Student: The target is molybdopterin-guanine dinucleotide biosynthesis protein A from Actinomycetes.

Target sequence: MTAWAAILLAGGRGARLGGADKPGLVIGGRTLLDRAIAAVDGAAAVVVVGPRRPTAAPVRWTRERVPGSGPVAALAAGLDAVDEVGLPDDAVVVVLAADLPSVSAATVGRLRAAVAKSGAVLIDDDGRDQWLLSAWRRDALRAVLPEHPENAALGQVLCLLGPARVADTDGSSADIDTPADLDAHSSSQGSHRL

Starting minibinder: MLKKLIELLGGKEIEFAAYMAAGQLKIKAKVGQFILEYEEVDDSWYIENVNKHEQFALYKNKVYLWDYEKGNYVLLTEEEAKKKFADVEEQ

Backbone model:
Amino acid sequence: MTAWAAILLAGGRGARLGGADKPGLVIGGRTLLDRAIAAVDGAAAVVVVGPRRPTAAPVRWTRERVPGSGPVAALAAGLDAVDEVGLPDDAVVVVLAADLPSVSAATVGRLRAAVAKSGAVLIDDDGRDQWLLSAWRRDALRAVLPEHPENAALGQVLCLLGPARVADTDGSSADIDTPADLDAHSSSQGSHRL
Amino acid sequence: MLKKLIELLGGKEIEFAAYMAAGQLKIKAKVGQFILEYEEVDDSWYIENVNKHEQFALYKNKVYLWDYEKGNYVLLTEEEAKKKFADVEEQ
Repeated sequence: MTAWAAILLAGGRGARLGGADKPGLVIGGRTLLDRAIAAVDGAAAVVVVGPRRPTAAPVRWTRERVPGSGPVAALAAGLDAVDEVGLPDDAVVVVLAADLPSVSAATVGRLRAAVAKSGAVLIDDDGRDQWLLSAWRRDALRAVLPEHPENAALGQVLCLLGPARVADTDGSSADIDTPADLDAHSSSQGSHRL
Repeated sequence: MLKKLIELLGGKEIEFAAYMAAGQLKIKAKVGQFILEYEEVDDSWYIENVNKHEQFALYKNKVYLWDYEKGNYVLLTEEEAKKKFADVEEQ
């Protein structure tokens, strides 16, 4: 059995102490962050990149050196923490947004199984690559990350690895669209399916 | 913020241990029932009362309590903070 790690990106705009905090949003008695942590159960290390929050299970915390520098900088910081664990070069690193309400361990498992020589990325029902629902060889990920990751575009960096594309079969990539979905819950005008 | 932290903990002497993780300075301490960790990038102390399972953040001289139902930190008044940090146990 090959050890693997997870990097959960739990940063974001405006969440710090007194603002809305999407990874802290509670649905069904668990935060979105705790749901993401559950989806990566069995990892040798779970690294969360973002401001510290209590979690149901122990995790490793880190931050990019300049908060707000975008997801590539956050991923690079996460990988620095993973590198301290001492995993093999070809160990799998799962990369996951911490605000996905429906992410499942089964989908993470399918991504891990599809990594092959470089990585795997989930494709949603619209055919869009979900770069923050993906898995990679550790060495490939390190090699592609730029020296100056600030404000780099995540898809432009990760697409260079030519990852396998994995269909989303259980809605793991579904998101809560805060303007419409939250307003629908607050008024009688919107959809009531959420 | 160090002065605020010491006042909250009843003026007790605090022994800090500094270490580097992933190239970032972190400082930890334990005072009675309280476990403390400073994150330089956040300029924040994260504090746990292990007896009551309460989690706090000290940021810009203000004390926040984690509200498990909201999934966020909520600001405490000065009186509320003093009550939460009263009665520090002997080490």

All structures and binding changes here are computed predictions, not laboratory measurements.

How does a candidate with the binder mutations Val41Glu and Glu69Asp fare?

Tutor: It scores far below the starting design. The binder's Val41, in a loop, rests against target Arg63 and Pro67, while its Glu69 only grazes target Val26. The mutant cannot be placed reliably on the target. Putting a charge where valine makes a nonpolar contact is a plausible cause, but the pair does not separate the two effects.

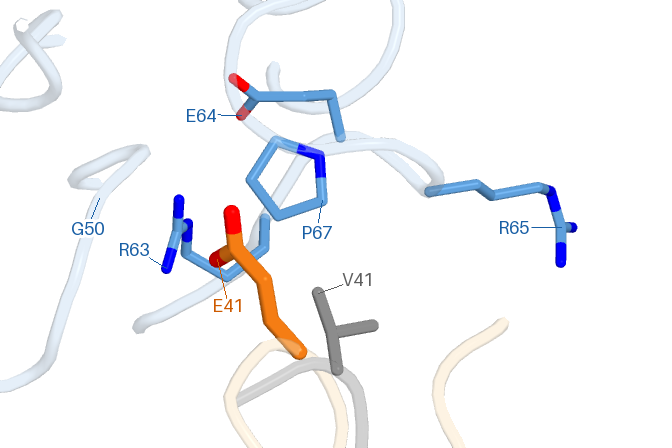
Val41Glu is overlaid on the earlier pose, with the old side chain gray, the new one orange, and target residues including Arg63 and Pro67 blue. Here and below, any dashes link polar atoms that lie close in one sampled model; the description keeps to bonds found in a majority of the models.

Student: What about Gln24Leu?

Tutor: It is computed to be strongly unfavorable. Gln24, on the binder's second strand, hydrogen-bonds to the backbone of target Arg63. Leucine's side chain cannot make that bond, and no dependable complex emerges, which suggests that the starting design relies on this polar link.

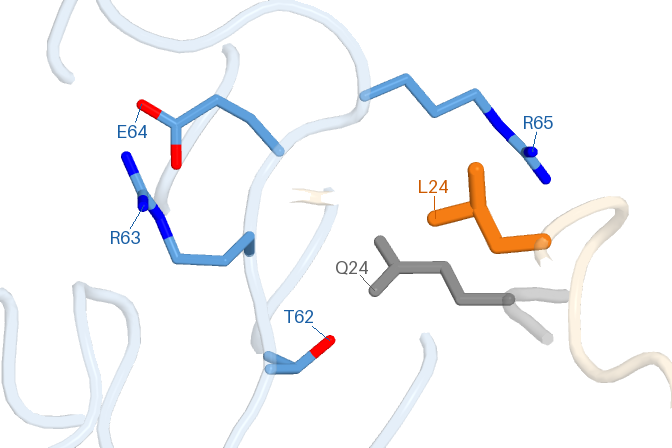
Gln24Leu is overlaid on the earlier pose beside target Thr62, Arg63, Glu64 and Arg65.

Student: And Glu69Phe?

Tutor: That candidate is inferior by the score. The binder's loop glutamate only brushes target Val26, yet with phenylalanine the binding arrangement becomes uncertain. So faint a contact does not explain the loss.

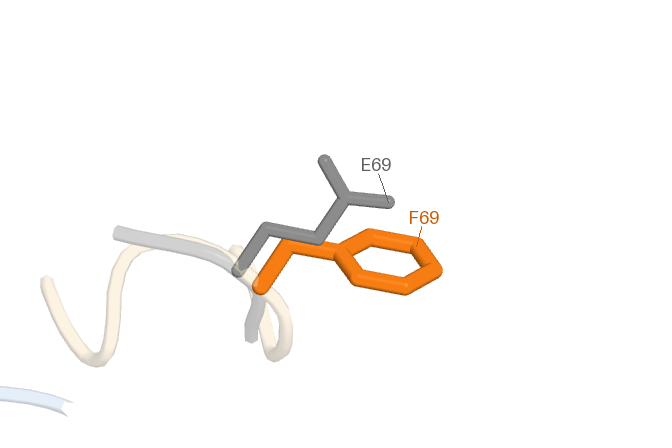
Glu69Phe is shown with no target residue near enough to draw.

Student: What happens with Ala22Gln and Glu37Asn together?

Tutor: They are predicted to be harmless but bring no gain, so neither is kept. The binder's loop residue Ala22 sits against target Asp80 and Ala81, and its backbone hydrogen-bonds to target Glu84. Glutamine keeps only the Asp80 contact and bonds to target Thr62 instead. On the third strand, Glu37 has a salt bridge to target Arg52, which asparagine reduces to simple packing. Elsewhere, binder Asp42 gains contact with target Arg16, and binder Lys26 loses its bond to the backbone of target Trp61. These gains and losses may cancel.

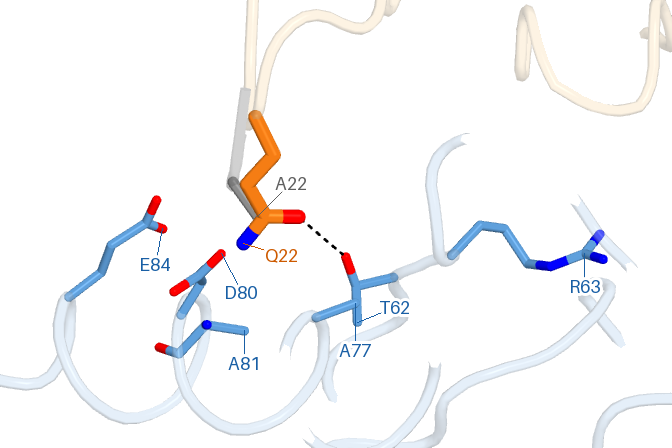
Ala22Gln is shown near target Thr62, Asp80, Ala81 and Glu84, with the old binder overlaid on the new pose.

Student: How about Ala21Lys with Asp42Gln?

Tutor: The pair is predicted to be very harmful. Ala21, on the binder's first strand, hardly reaches target Glu84, whereas its loop residue Asp42 forms a salt bridge with target Arg63. Neutral glutamine cannot supply that charge pairing. This may be why no clear binding mode appears, though the bulky lysine could also contribute.

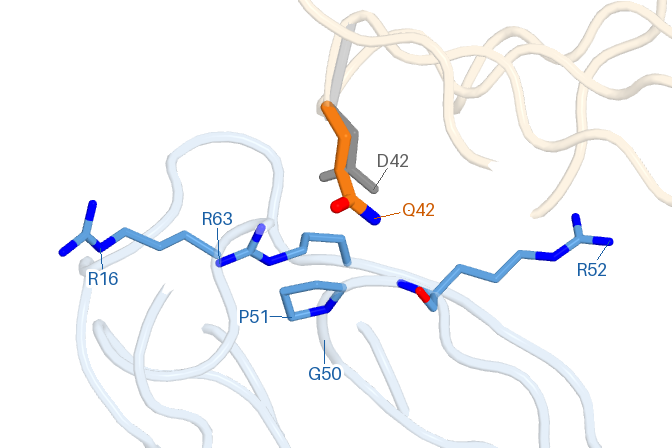
Asp42Gln is shown with target residues including Arg16, Arg52 and Arg63.

Student: What do Val41Ala and Asn72Tyr do?

Tutor: They score about level with the starting design, which remains the running best. Alanine at binder position 41 still touches target Arg63 but no longer reaches Pro67. On the seventh strand, Asn72 gives up a hydrogen bond to the backbone of target Gly19, and the tyrosine lies against Gly18 and Gly19. Binder Tyr73 also gains a backbone-to-backbone hydrogen bond with target Gly18. Glycines leave the backbone exposed, so a flat ring may settle there well enough to offset the smaller alanine.

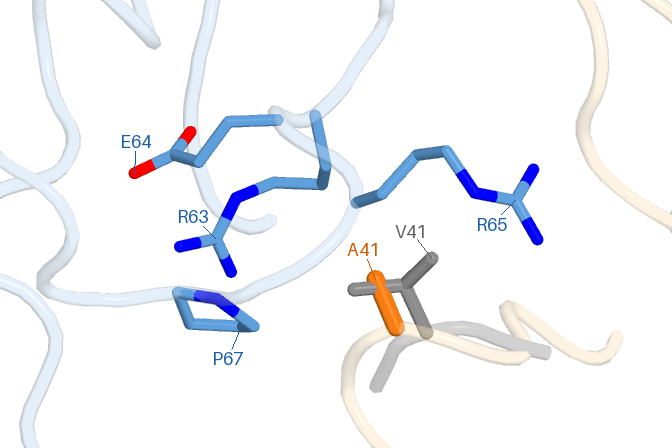
Val41Ala is shown beside target Arg63, Glu64, Arg65 and Pro67.

Student: What is the result for Glu39Ala?

Tutor: It scores below the running best. Glu39, on the binder's third strand, lies along target Arg52 and forms a salt bridge with it. With alanine, the complex is no longer modelled with confidence. Charge, polarity and bulk all go at once, so this does not tell us which matters.

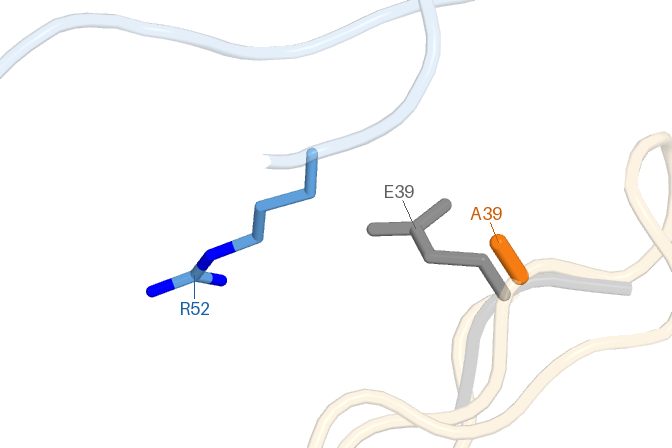
Glu39Ala is shown next to target Arg52.

Student: And Asn72Lys?

Tutor: It is essentially neutral by the score and is not kept. The hydrogen bond to the backbone of target Gly19 disappears, and lysine only skims Gly18 and Gly19, while binder Asp42 picks up contact with target Arg16. The asparagine's bond appears dispensable.

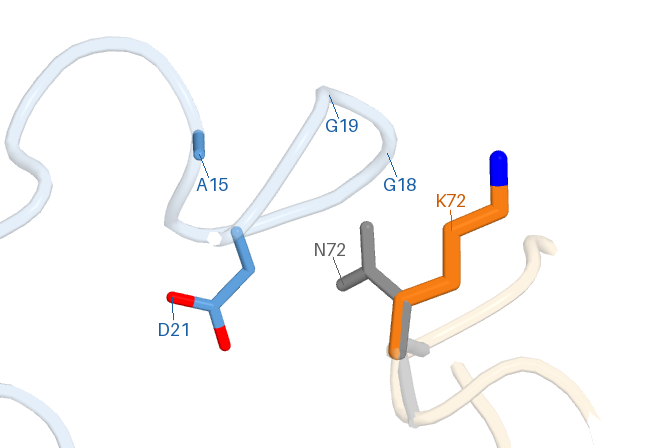
Asn72Lys is shown near target Ala15, Gly18, Gly19 and Asp21.

Student: How does Val41Ala do on its own?

Tutor: It is far inferior by the score. Trimming valine removes the methyl groups available to meet target Arg63 and Pro67, and the binder has no trustworthy placement. Since the same mutation is tolerated alongside Asn72Tyr, the tyrosine probably compensates for a real cost in that candidate.

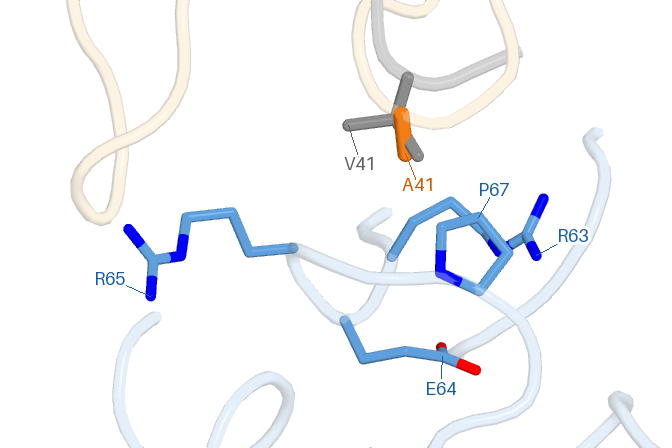
Val41Ala is shown with the target stretch from Arg63 to Arg65, and Pro67.

Student: What about Gln55Phe with Glu89Lys?

Tutor: This candidate scores far above the starting design and becomes the running best, carrying both mutations forward. Gln55, on the binder's fifth strand, touches only target Pro54, but phenylalanine spreads across Arg52, Arg53 and Pro54. Binder Glu37 also gains packing against target Arg52. An aromatic ring suits a proline ring and the hydrocarbon stems of arginines. Loop position 89 has no lasting target contact with either side chain, so phenylalanine is the likelier cause, although no candidate isolates it.

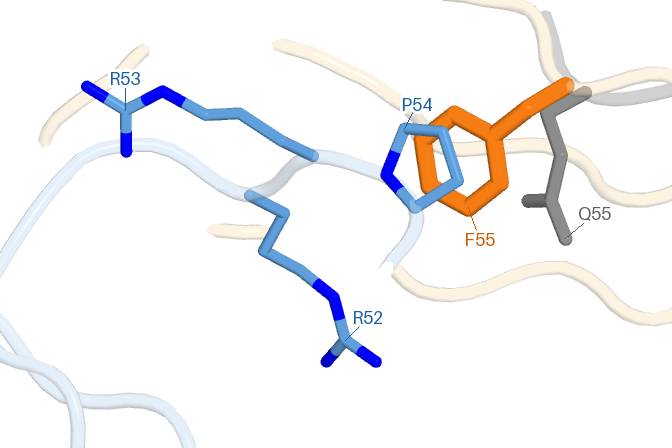
Gln55Phe is shown with target Arg52, Arg53 and Pro54.

Student: How do Tyr46Glu and Trp66Tyr fare?

Tutor: Together they are computed to be highly unfavorable. Tyr46, on the binder's fourth strand, leans on target Arg52, and Trp66, on the sixth, covers target Gly24, Arg53 and Pro54. The mutant yields no convincing complex. One ring is removed and another shrinks, so lost aromatic surface is a reasonable explanation, with the share of each unknown.

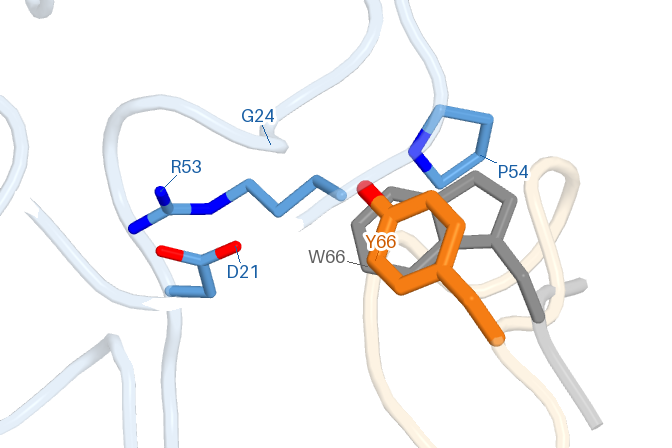
Trp66Tyr is overlaid on the earlier pose near target Asp21, Gly24, Arg53 and Pro54.

Student: And Ala22Asp with Tyr73Ile?

Tutor: They score far below the running best. Binder Ala22 lies by target Asp80, Ala81 and Glu84, where an added negative charge could be repelled. Tyr73, on the binder's seventh strand, contacts target Leu17 and hydrogen-bonds to the backbone of Arg52, and isoleucine has neither its ring nor its hydroxyl. Either change could be responsible, and the mutant's position is too uncertain to reveal new contacts.

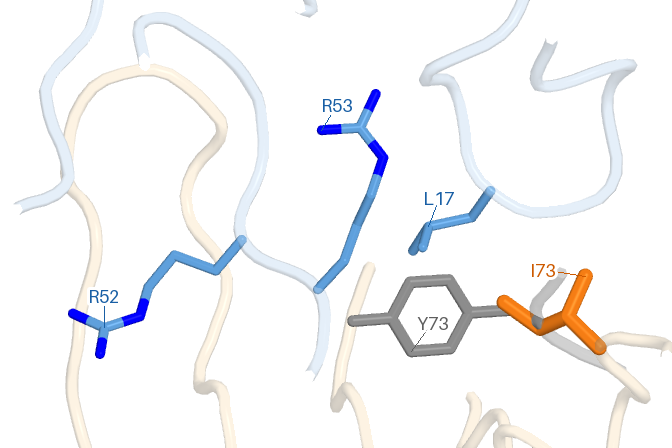
Tyr73Ile is overlaid on the earlier pose beside target Leu17, Arg52 and Arg53.

Student: What does Glu39Thr do?

Tutor: It is predicted to be helpful and joins the running best. Threonine gives up the salt bridge and packing with target Arg52 and only just reaches Arg63. Binder Glu37 also loses its packing on Arg52, but binder Lys26 is no longer close to that arginine's like charge. Relief of this repulsion may help. Alanine at position 39 scores poorly in the starting design, so removing the acid is probably not the whole story. Threonine's branched side chain may support the strand better, though the two backgrounds differ.

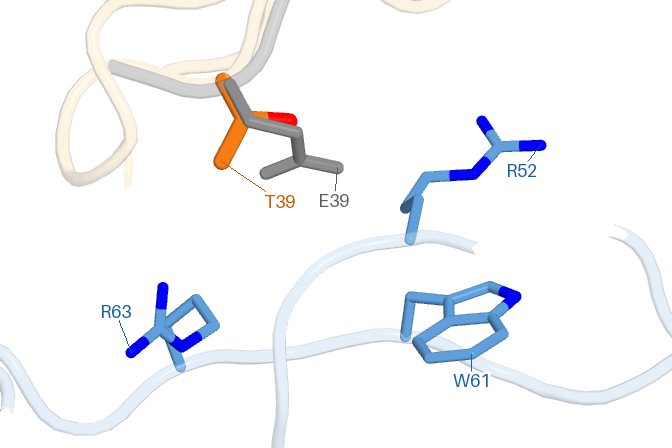
Glu39Thr is shown with target Arg52, Trp61 and Arg63.

Student: How about Tyr46Ile?

Tutor: It is inferior by the score. In the running best, binder Tyr46 both rests on target Arg52 and hydrogen-bonds to target Arg16. Isoleucine keeps the Arg52 contact but cannot form the bond, which suggests that nonpolar bulk alone does not replace tyrosine here.

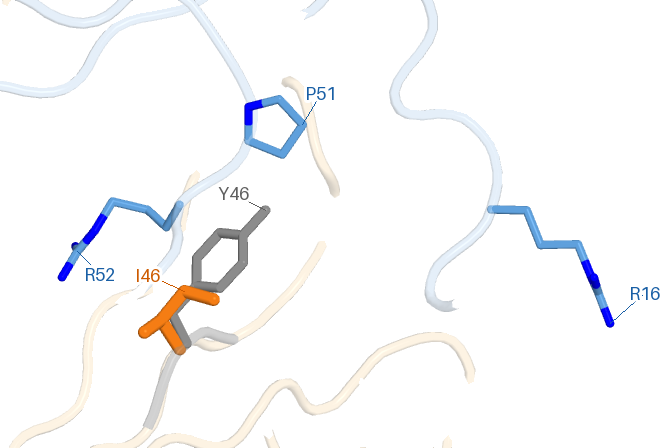
Tyr46Ile is shown near target Arg16, Pro51 and Arg52.

Student: What happens when Gln24Leu is paired with Ala57Leu?

Tutor: The candidate is superior by the score, and both mutations enter the running best. Binder Leu24 lies against target Arg63 in place of glutamine's hydrogen bond. On the fifth strand, Ala57 touches target Leu17, while the longer leucine meets Arg16 instead, and binder Tyr73 loses its own Leu17 contact. Both leucines plausibly use the nonpolar parts of arginines. Gln24Leu alone is very unfavorable in the starting design, so its acceptance here may depend on Leu57 or on the mutations already kept.

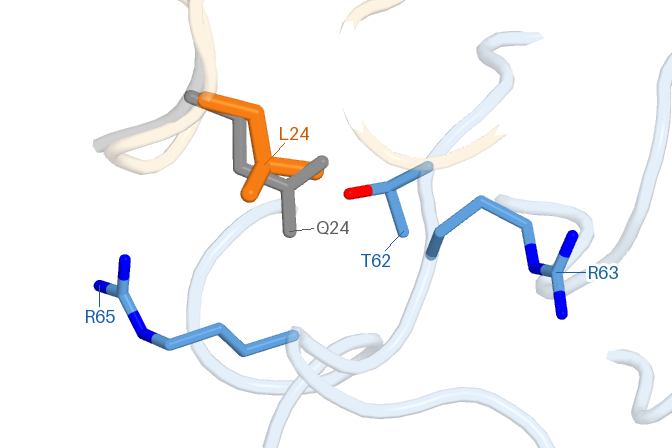
Gln24Leu is shown beside target Thr62, Arg63 and Arg65.

Student: And Gly23Gln with Asp42Glu?

Tutor: That combination is predicted to be severely harmful. Binder Glu42 retains aspartate's salt bridges to target Arg16 and Arg63 and adds packing on Arg63. The binder's loop residue Gly23 lightly touches target Arg65 and Glu84, but glutamine holds no stable contact, and neighboring Ala22 loses its hold on target Asp80, Ala81 and Glu84. Glycine may allow a loop shape that glutamine cannot adopt, although an effect of Asp42Glu cannot be excluded.

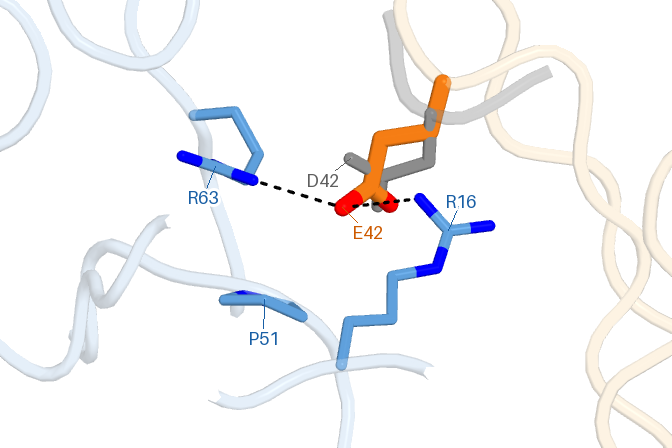
Asp42Glu is shown with target Arg16, Pro51 and Arg63.

Student: What is the result for Val41Asp?

Tutor: It scores far below the running best. Aspartate still meets target Arg63 but loses valine's contact with Pro67, and it forms no salt bridge despite the nearby arginine. Together with the glutamate and alanine candidates, this points to a site that prefers a nonpolar side chain large enough to reach the proline.

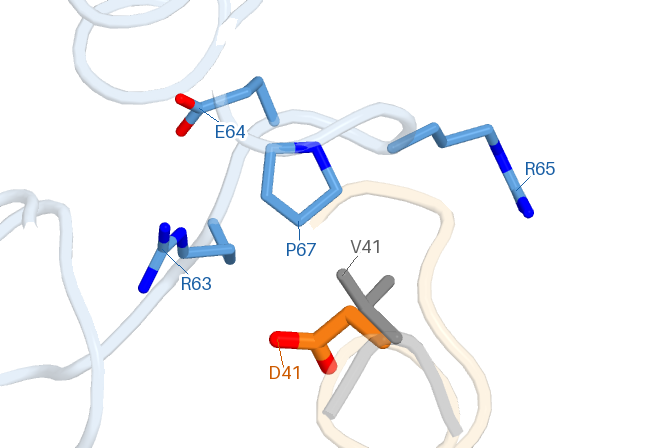
Val41Asp is shown near target Arg63, Glu64, Arg65 and Pro67.

Student: Which design comes out best overall?

Tutor: It is the one carrying Gln24Leu, Glu39Thr, Gln55Phe, Ala57Leu and Glu89Lys. It scores far above the start, and its interface is predicted with confidence.

Its sequence is: MLKKLIELLGGKEIEFAAYMAAGLLKIKAKVGQFILEYTEVDDSWYIENVNKHEFFLLYKNKVYLWDYEKGNYVLLTEEEAKKKFADVKEQ

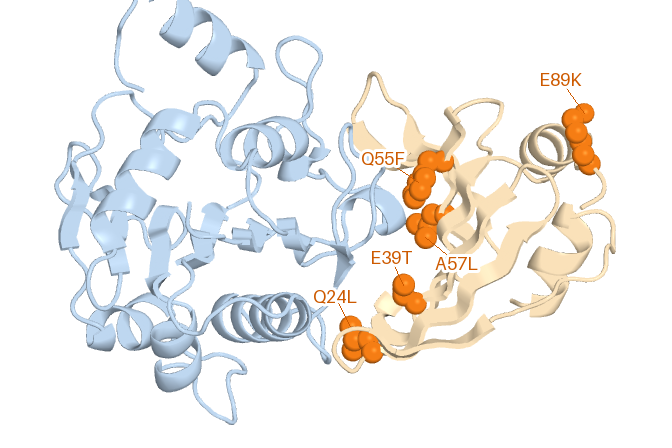
The final complex is shown with the target pale blue, the binder pale orange, and side chains that differ from the start as orange spheres.

Student: So what does this target want from a binder?

Tutor: The predictions favor aromatic cover over target Arg52, Arg53 and Pro54, supplied by binder Tyr46, Phe55, Trp66 and Tyr68, with Tyr46 and Tyr73 also bonding to the backbone of target Arg52. They favor aliphatic side chains against the other arginines: binder Val41 on target Arg63 and Pro67 and, introduced as a pair, Leu24 on Arg63 and Leu57 on Arg16.

Acids appear useful only in particular places. Binder Asp42 pairs with target Arg16 and Arg63, and binder Glu37 with Arg52, but position 39 scores better as threonine. The small binder residues Ala22 and Gly23 seem to suit the target's acidic helix around Asp80 and Glu84, while binder position 72 is more permissive.

The predictions argue against an acid at binder position 41, alanine as a lone change at 39 or 41, loss of the tyrosine at 46, and phenylalanine at 69. Less certainly, because the mutations come in pairs, they disfavor an acid at 22, a larger residue at 23, loss of the charge at 42, and smaller side chains at 66 and 73. On this arginine-rich surface, they favor close packing with a few well-placed acids over simply adding negative charge.